Substitutions in an antibody Fv against an Acinetobacter NlpC/P60 protein

The target is an NlpC/P60 domain-containing protein from Acinetobacter: MSIDNLLDRTWSNEYTCNEFAIEAWMQITGEDIAKRLQDSLNGQKPFKKLRKQKSPCIVYMTNNDRSSTHVGLFYCDKLLHLTPCGVQFIPLEFMQNHFKEVRFYK

The starting binder, with VH and VL each numbered sequentially: VH: QVQLVQSGAEVKKPGASVKVSCKGSGYTFTNGIIHWVRQAPGQRLEWIGEIFPPSGRTRYNQKFKGRVTLTVDISASTAYMELSSLRSEDTAVYYCARTDITDPFNNIWGQGTLVTVSS VL: DVVMTQSPLSLPVTPGEPASISCRSSQSLQQGFGDNDLNWYLQKPGQSPQLLIYGASDRASGVPDRFSGSGSGTDFTLKISRVEAEDVGVYYCMQERHLPNTFGQGTKVEIK

In silico complex, binder last:
């Protein structure tokens, strides 16, 4: 599934990494995960935790502080996510500079 | 074989500084977060801080802020911990440990470095 | 700082018997997606610590399945279904949810 139409999304108070992940997941899989994602970010378990990434899966990136969390998708062996500087589709290992831990869910 | 090899034991006087090295091999150095932990004789483990290669971004235990500096040399696959203004209560074994950022089940520790602070 | 409290502090065991270690935190360790940022380590005599359990319940690479972790929020348990002689050492829980990371006091497991 092509993602080229997603590459122009921009960050705003109403459209962050969470909303981007929901939109991209819908386009890639056909599933609306808005409620499941919101529930997960509130500490519930509507997704299964994976020991390693699969294409596609949700990528949850976190530090040891509640304010340092980020969400993206693993798709075609890369991380697809929205940042304040725009959409990136990059190798997952680039996140080691920003987060202490990367977790995978589907 | 994945290893973290630390520099040798050190004896220091109060007020001095010590710099402990931690050389990694057998893995991609930039894929892991390097933690520093110490253990004084008969005491629990105590977390000092962590460093994120390749950015060099650090997080410190506030207890040590102002006295500890963590750095990396990516080309040498080596992390460093420098602790200044040493006190006798800084006598401990100092460990480095590495956790893979995307595979946190892959965790390795160095052999430890005894730092003795005595007058 | 989050205080981590282990019980018991000393645990003499007979080989082949089960063992159980409790760890309590002064604050919730719950993370998004229902995870808990609680790890277990074993420090064998004369050795560096080694990771046993990650995220409260997930065994680290190479750790035998006789080790299991459970718990959520503030109360956590490490179980060893049948203790072996090689399991002696000091067990630590450690939280990484709130800076600074903090360890429990340790539980010394020894053969009686």
């Amino acid at each position: 599934m092509s993602i080229d139409n997603l590459l122009d999304r921009t960050w705003s108070n109403e459209y962050t990494c969470n909303e981007f992940a929901i939109e991209a997941w819908m386009q890639i899989t056909g599933e609306d995960i808005a409620k499941r994602l919101q529930d997960s970010l509130n500490g519930q378990k509507p997704f299964k935790k994976l020991r390693k990434q699969k294409s596609p899966c949700i990528v949850y990136m976190t530090n040891n502080d509640r304010s340092s969390t980020h969400v993206g998708l693993f798709y075609c062996d890369k991380l697809l996510h929205l940042t304040p500087c725009g959409v990136q589709f990059i190798p997952l290992e680039f996140m080691q500079n920003h987060f202490k831990e990367v977790r995978f869910y589907k | 074989q994945v290893q973290l090899v630390q520099s040798g034991a050190e004896v220091k006087k109060p007020g001095a500084s010590v710099k402990v090295s931690c050389k990694g091999s057998g893995y991609t150095f930039t894929n892991g977060i390097i933690h520093w932990v110490r253990q004084a004789p008969g005491q629990r483990l105590e977390w000092i801080g962590e460093i994120f290669p390749p950015s060099g971004r650090t997080r410190y235990n506030q207890k040590f802020k102002g006295r500890v500096t963590l750095t990396v040399d990516i080309s040498a696959s080596t992390a460093y911990m420098e602790l200044s203004s040493l006190r006798s209560e800084d006598t401990a074994v100092y460990y480095c440990a590495r956790t893979d950022i995307t595979d946190p089940f892959n965790n390795i520790w160095g052999q430890g470095t005894l730092v003795t602070v005595s007058s | 700082d989050v205080v981590m409290t282990q019980s018991p502090l000393s645990l003499p065991v007979t080989p082949g018997e089960p063992a159980s270690i409790s760890c309590r935190s002064s604050q919730s360790l719950q993370q998004g997606f229902g995870d808990n940022d609680l790890n277990w380590y074993l420090q064998k005599p004369g050795q560096s610590p080694q990771l046993l359990i990650y995220g409260a319940s997930d065994r680290a690479s190479g750790v035998p399945d006789r080790f299991s972790g459970s718990g959520s929020g503030t109360d956590f348990t490490l179980k060893i279904s049948r203790v072996e002689a090689e399991d002696v050492g000091v067990y630590y829980c450690m939280q990484e949810r709130h800076l600074p990371n903090t360890f429990g006091q340790g539980t010394k497991v020894e053969i009686k």

All structures and binding outcomes here are computed predictions, and none has been tested by experiment.

In the starting design, VH F52 rests against target F99 and K100, while VL D35 forms salt bridges with target K49 and R103 and hydrogen-bonds to Y105. Is F to N at VH position 52, with D to Q at VL position 35, harmful or helpful?

Prediction: Helpful, apparently. VH N52 hydrogen-bonds to the target Q96 backbone, and VL Q35 bonds to target K49 and lies against R103. The new backbone bond may outweigh the lost salt bridges, though the two effects are not separated here. This mutant becomes the parent, the design on which further substitutions are made.

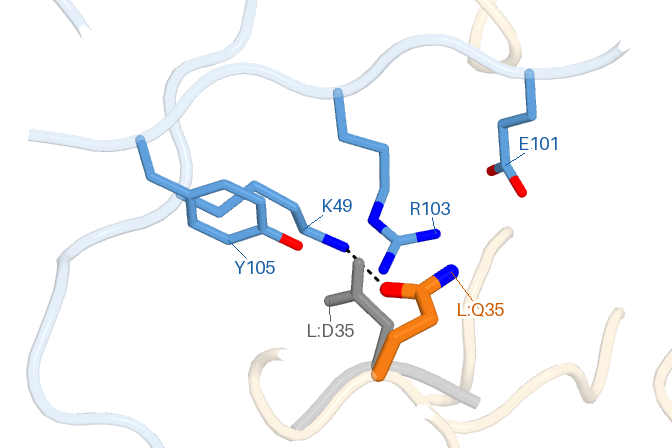
D to Q at VL position 35, with the old side chain gray, the new one orange, and target K49, E101, R103 and Y105 blue. In every panel, a dashed line is a polar contact in that particular model; the text counts only contacts that most of the models share.

VL F33 sits in a pocket formed by target L37, S40, F47, I58, Y60 and Y105. Is the mutant with F to Y at VL position 33 a weaker or stronger partner?

Prediction: Much weaker, it appears. No reliable bound arrangement emerges. The largely hydrophobic pocket probably cannot accommodate the added hydroxyl.

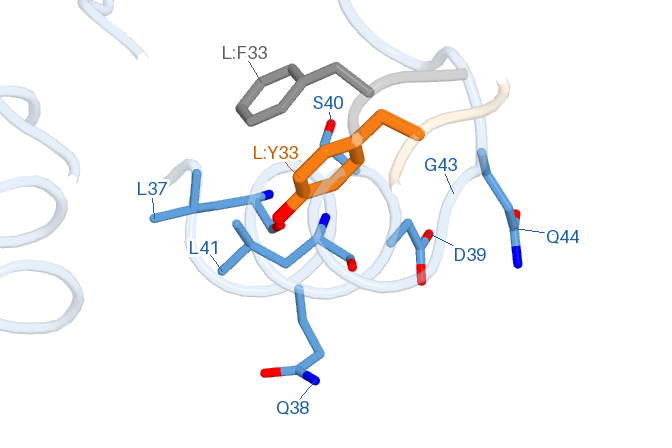
F to Y at VL position 33, overlaid on the parent's pose near target L37, S40 and L41.

VH R59 pairs with target D65 and bonds to the N63 backbone, while VL G34 makes backbone hydrogen bonds with target G43 and Q44. How do R to T at VH position 59 and G to W at VL position 34 look for binding?

Prediction: Poor; binding deteriorates sharply. The binder shifts, VH T59 only grazes target K100, and VL W34 contacts the pocket that holds VL F33 in the parent. Competition between the rings and the lost salt bridge may both contribute.

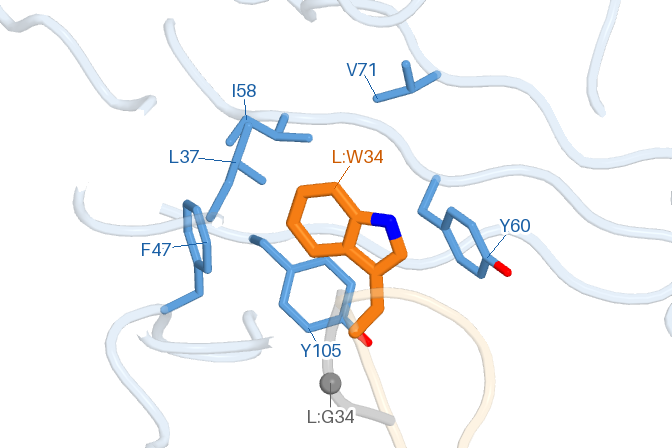
G to W at VL position 34 near target L37, F47 and Y60, with the parent overlaid on the mutant's pose.

VH N52 bonds to the target Q96 backbone, and VL F33 occupies the pocket. Hypothetically, would N to S at VH position 52 and F to R at VL position 33 make binding worse or better?

Prediction: Far worse. The binder finds no dependable placement. Burying a charge among hydrophobic residues is a likely cost, although the serine may also matter.

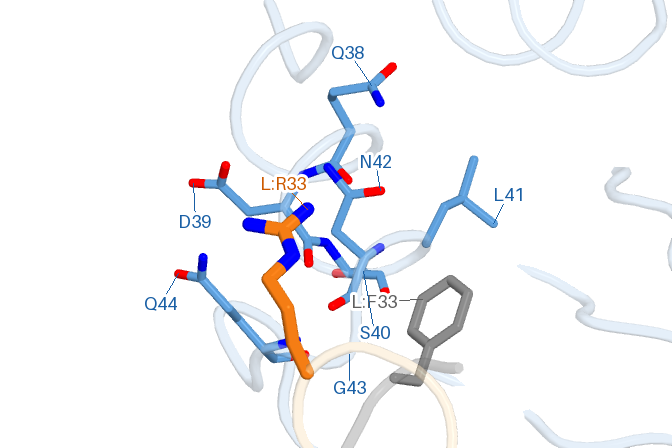
F to R at VL position 33, overlaid on the parent's pose near target D39, S40 and L41.

VH N31 and N52 both hydrogen-bond to target Q96, away from the pocket around VL F33. Is binding enhanced by N to S at VH position 31, N to T at VH position 52 and F to L at VL position 33?

Prediction: No, greatly diminished. The modelled complex is uncertain. Leucine may fill the pocket less fully than a flat ring, but any of the substitutions could contribute.

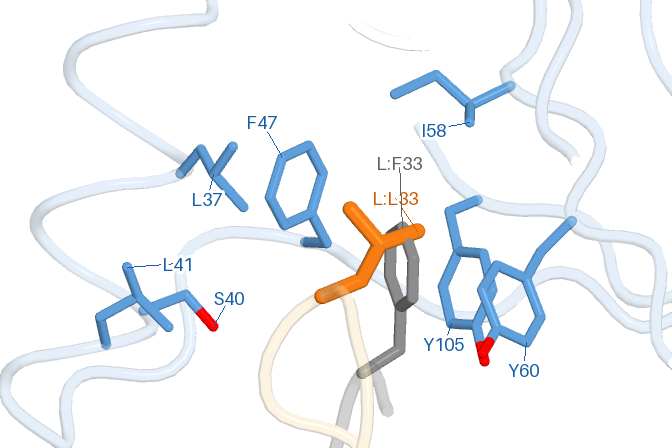
F to L at VL position 33, among target L37, F47, I58 and Y60.

VL Q31 hydrogen-bonds to target R103. Is Q to Y at VL position 31 harmful or helpful?

Prediction: Very harmful, apparently. The tyrosine lies against target Y60 without the R103 bond, and VL Q35 also loses its packing against that arginine. A bulky ring seems to disturb this loop's fit.

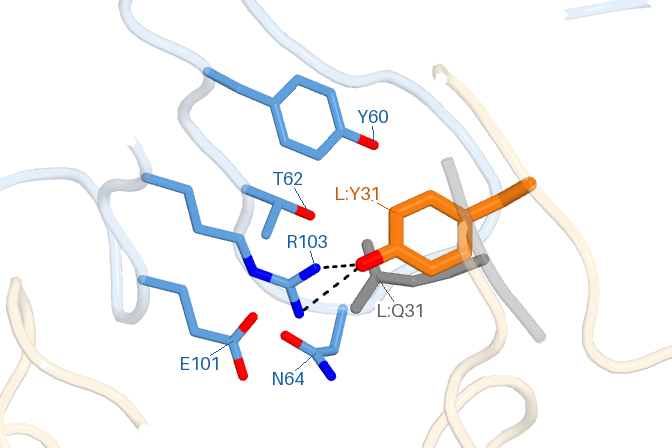
Q to Y at VL position 31, near target Y60, N64 and R103.

VH F105 leans on target R51, and VL Q31 bonds to target R103. Does F to L at VH position 105, with Q to D at VL position 31, give a weaker or stronger partner?

Prediction: Far weaker, it appears. No convincing complex forms. Leucine lacks an aromatic face for arginine, and aspartate has less reach than glutamine; either could matter.

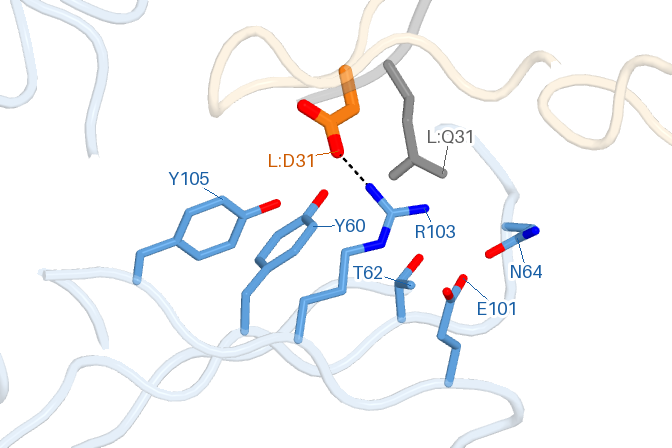
Q to D at VL position 31, near target Y60, E101 and R103.

VH P104 brushes target E101, and the VL G32 backbone bonds to target R103. How do P to H at VH position 104 and G to Y at VL position 32 look for binding?

Prediction: Poor; binding falls steeply. The binder's placement is unresolved. Both substitutions add bulk and alter backbone preferences, which could reshape their loops.

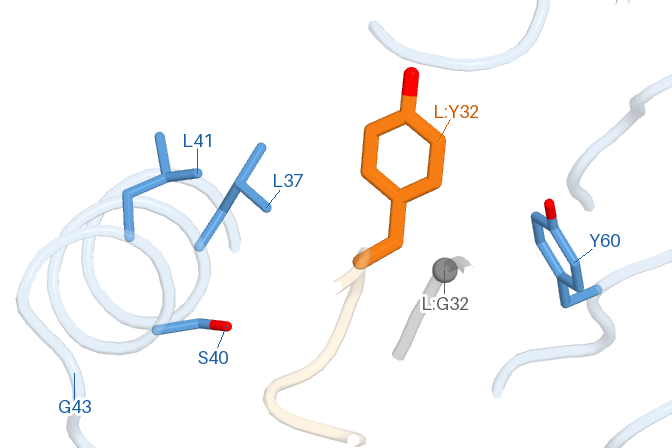
G to Y at VL position 32, near target S40, L41 and Y60.

VH P54 touches target Q96 and N97, VL E96 grazes target N64, and VL N101 has no consistent contact. Would P to A at VH position 54, E to H at VL position 96 and N to E at VL position 101 make binding worse or better?

Prediction: Better. VH A54 still touches target Q96, which gains hydrogen bonds from VH G32 and N52. VL H96 bonds to target N64, and VL E101 forms a salt bridge with target K100. These polar contacts plausibly help, though no substitution can be credited alone. All three enter the parent.

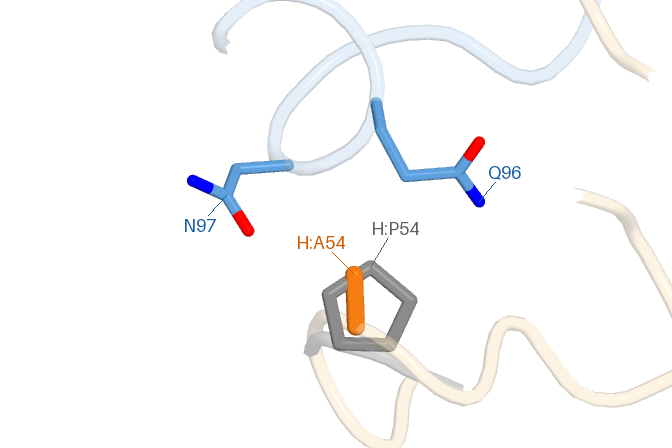
P to A at VH position 54, beside target Q96 and N97.

VH I33 lies against target K100. Is binding enhanced by I to Y at VH position 33?

Prediction: No, essentially unaltered. Tyrosine keeps that contact, touches target F99 and bonds to N63, but the bonds around target Q96 rearrange. Gains and losses seem to cancel, and the parent keeps isoleucine.

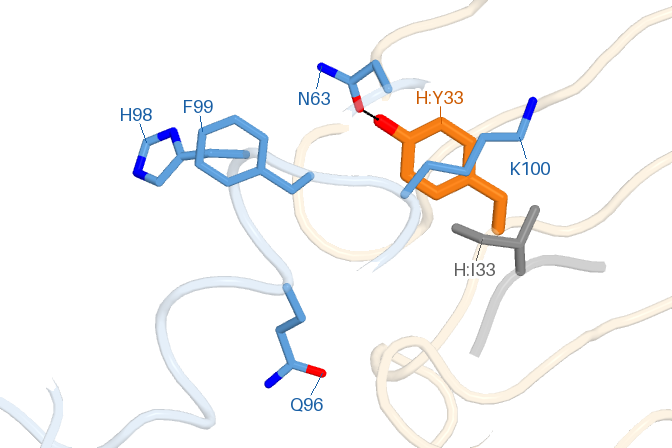
I to Y at VH position 33, near target N63, F99 and K100.

The VH G32 backbone bonds to target Q96. Is G to S at VH position 32 harmful or helpful?

Prediction: Neither, apparently. Serine makes no lasting contact, but VH N31 settles against target Q96, perhaps compensating. Glycine stays.

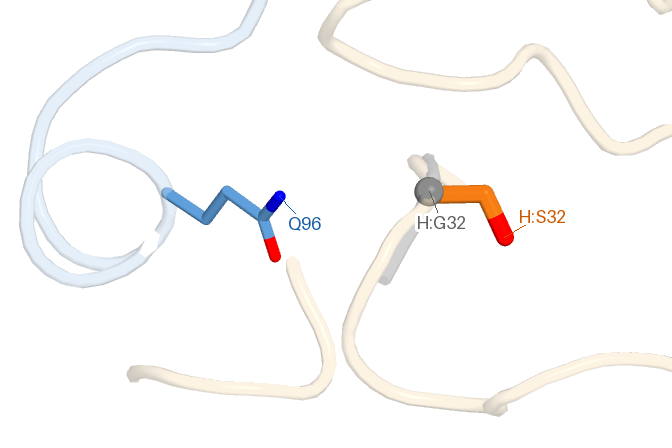
G to S at VH position 32, beside target Q96.

VH N52 bonds to both the backbone and side chain of target Q96, and VL F33 fills the pocket. Does N to P at VH position 52, with F to I at VL position 33, give a weaker or stronger partner?

Prediction: Much weaker, it appears. No trustworthy arrangement results. Proline cannot donate hydrogen bonds, and branched isoleucine may fit the pocket poorly.

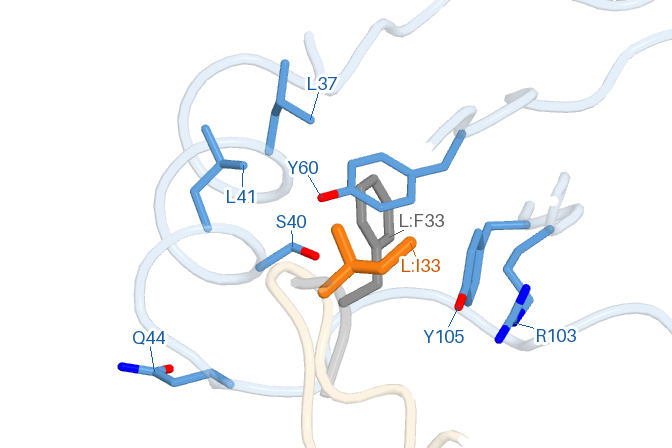
F to I at VL position 33, near target L37, Y60 and Y105.

VL A60 has no regular contact with the target. How does A to D at VL position 60 look for binding?

Prediction: Unremarkable, with binding about unchanged. Aspartate forms a salt bridge with target R51, while VL Q31 and Q35 lose bonds to target R103 and K49, respectively. An exposed charge pair may add little overall, and it is not carried forward.

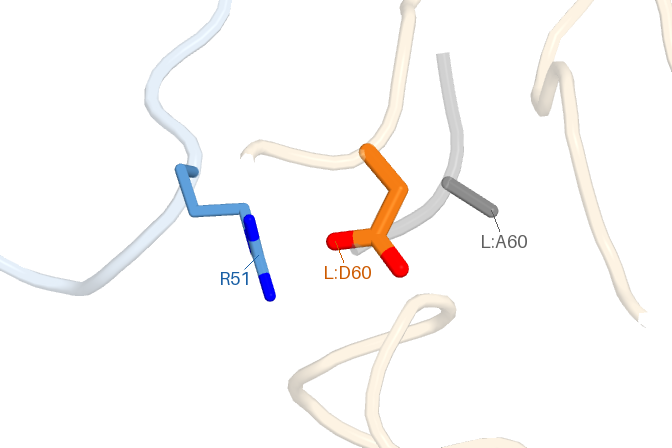
A to D at VL position 60, beside target R51.

VL G32 skims the pocket's rim, VL Y54 bonds to target E101, and VL D58 pairs with target K49. Hypothetically, would G to A at position 32, Y to F at position 54 and D to I at position 58, all in VL, make binding worse or better?

Prediction: Far worse. The complex cannot be modelled with confidence. Removing polar partners and crowding the glycine site are both possible causes.

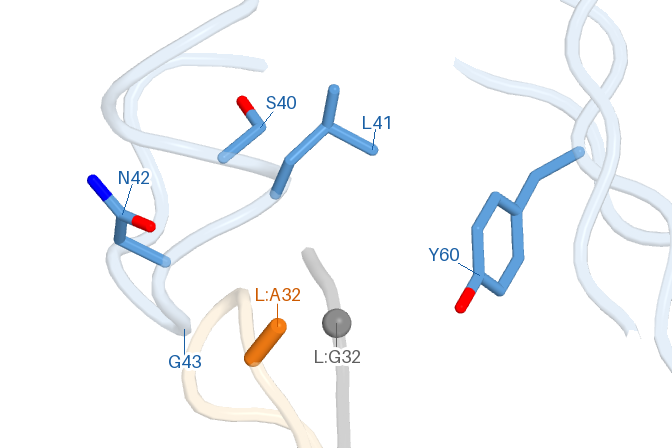
G to A at VL position 32, overlaid on the parent's pose near target S40, L41 and Y60.

VH N31 lightly touches target Q96, VL F33 occupies the pocket, and VL Y54 bonds to target E101. Is binding enhanced by N to R at VH position 31, F to N at VL position 33 and Y to W at VL position 54?

Prediction: No, severely diminished. No clear binding mode emerges. Small, polar asparagine probably suits the pocket badly, though the two larger residues may also interfere.

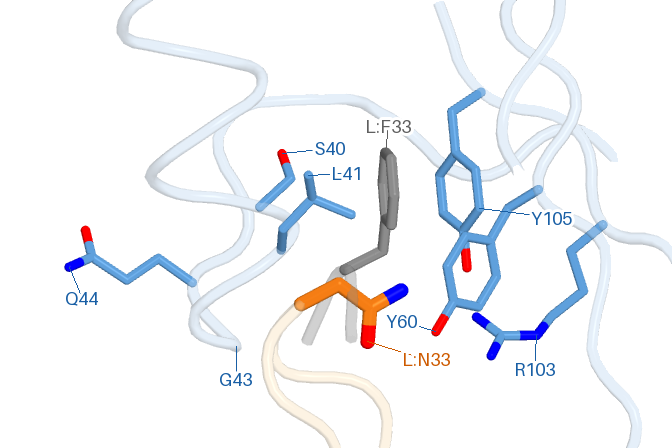
F to N at VL position 33, overlaid on the parent's pose near target S40, Y60 and Y105.

VL Q35 hydrogen-bonds to target K49 and rests against R103. Is Q to D at VL position 35 harmful or helpful?

Prediction: Helpful, apparently. Aspartate, the starting residue, restores the salt bridge to target K49 and the bond to Y105, so a negative charge seems to suit this basic patch. That hints that VH N52 drives the first mutant's gain, although the surrounding sequence differs. This mutant becomes the parent.

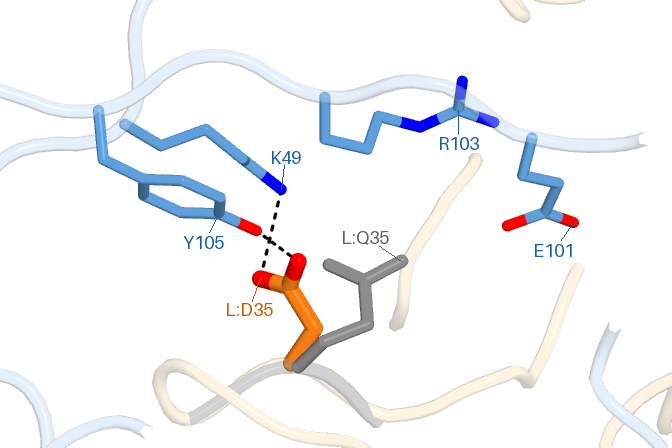
Q to D at VL position 35, near target K49, R103 and Y105.

VL F33 fills the pocket and bonds to the target S40 backbone, while VL D35 engages target K49 and Y105. Does F to Y at VL position 33, with D to Q at VL position 35, give a weaker or stronger partner?

Prediction: Far weaker, it appears. Tyrosine reaches the pocket, but the binder shifts and the S40 bond disappears. Glutamine merely rests against target K49. Both probably cost something, since each fares worse in a separate comparison.

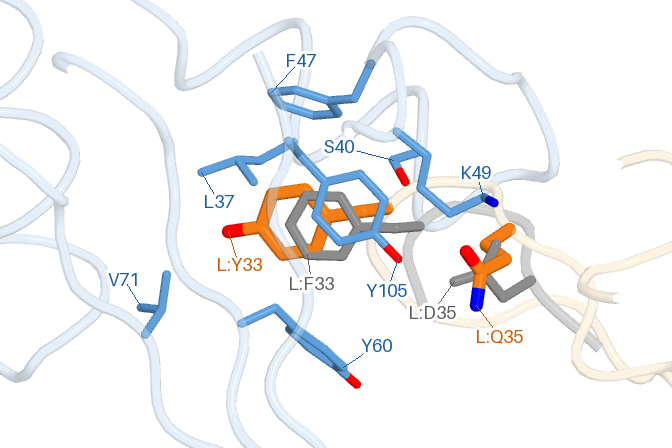
F to Y at VL position 33 and D to Q at VL position 35, near target S40, F47, K49 and Y105.

VL Q31 touches and bonds to target Y60, and VL G34 makes backbone bonds with target G43 and Q44. How do Q to V at VL position 31 and G to A at VL position 34 look for binding?

Prediction: Poor; binding deteriorates. Valine scarcely reaches target Y60 and R103, and alanine touches target S40 and K45 without glycine's backbone bonds. Several VH bonds to target Q96 also vanish. The new packing seems insufficient to replace the hydrogen bonds.

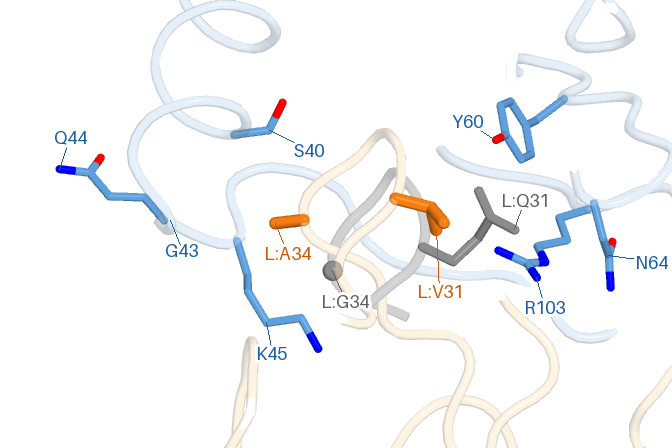
Q to V at VL position 31 and G to A at VL position 34, near target S40, G43, Q44 and Y60.

The best design overall carries F to N at VH position 52, P to A at VH position 54, E to H at VL position 96 and N to E at VL position 101. Its interface is confidently modelled, and its predicted binding is far better than that of the start.

Its sequence is: VH: QVQLVQSGAEVKKPGASVKVSCKGSGYTFTNGIIHWVRQAPGQRLEWIGEINPASGRTRYNQKFKGRVTLTVDISASTAYMELSSLRSEDTAVYYCARTDITDPFNNIWGQGTLVTVSS VL: DVVMTQSPLSLPVTPGEPASISCRSSQSLQQGFGDNDLNWYLQKPGQSPQLLIYGASDRASGVPDRFSGSGSGTDFTLKISRVEAEDVGVYYCMQHRHLPETFGQGTKVEIK

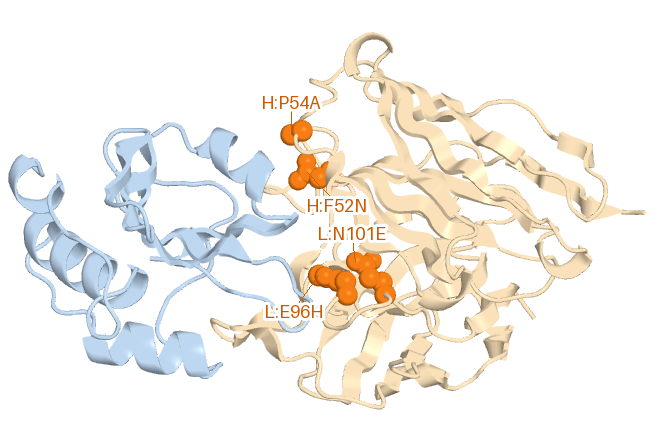
The final complex, with the target pale blue, the binder pale orange and side chains that differ from the start as orange spheres.

What does this target want from a binder? The predictions favor phenylalanine at VL 33, in the pocket lined by target L37, L41, F47, I58, Y60 and Y105. Every mutant replacing it fares far worse, although only tyrosine is tried alone. Around it, they favor glutamine at VL 31, aspartate at VL 35 facing target K49, and probably glycines at VL 32 and 34, which let the loop approach closely.

Elsewhere, the favored design places polar VH N52 at target Q96, VL H96 by target N64 and acidic VL E101 at target K100. VH I101 and T102 lie along the target strand around V102, aromatic VH F105 meets target R51, and VH R59, VL Y54 and VL D58 supply partners for target D65, E101 and K49, respectively.

The predictions argue against added bulk or polar pocket residues in the VL 31 to 34 stretch. Extra contacts from VH 33 or VL 60 are tolerated but bring no expected gain.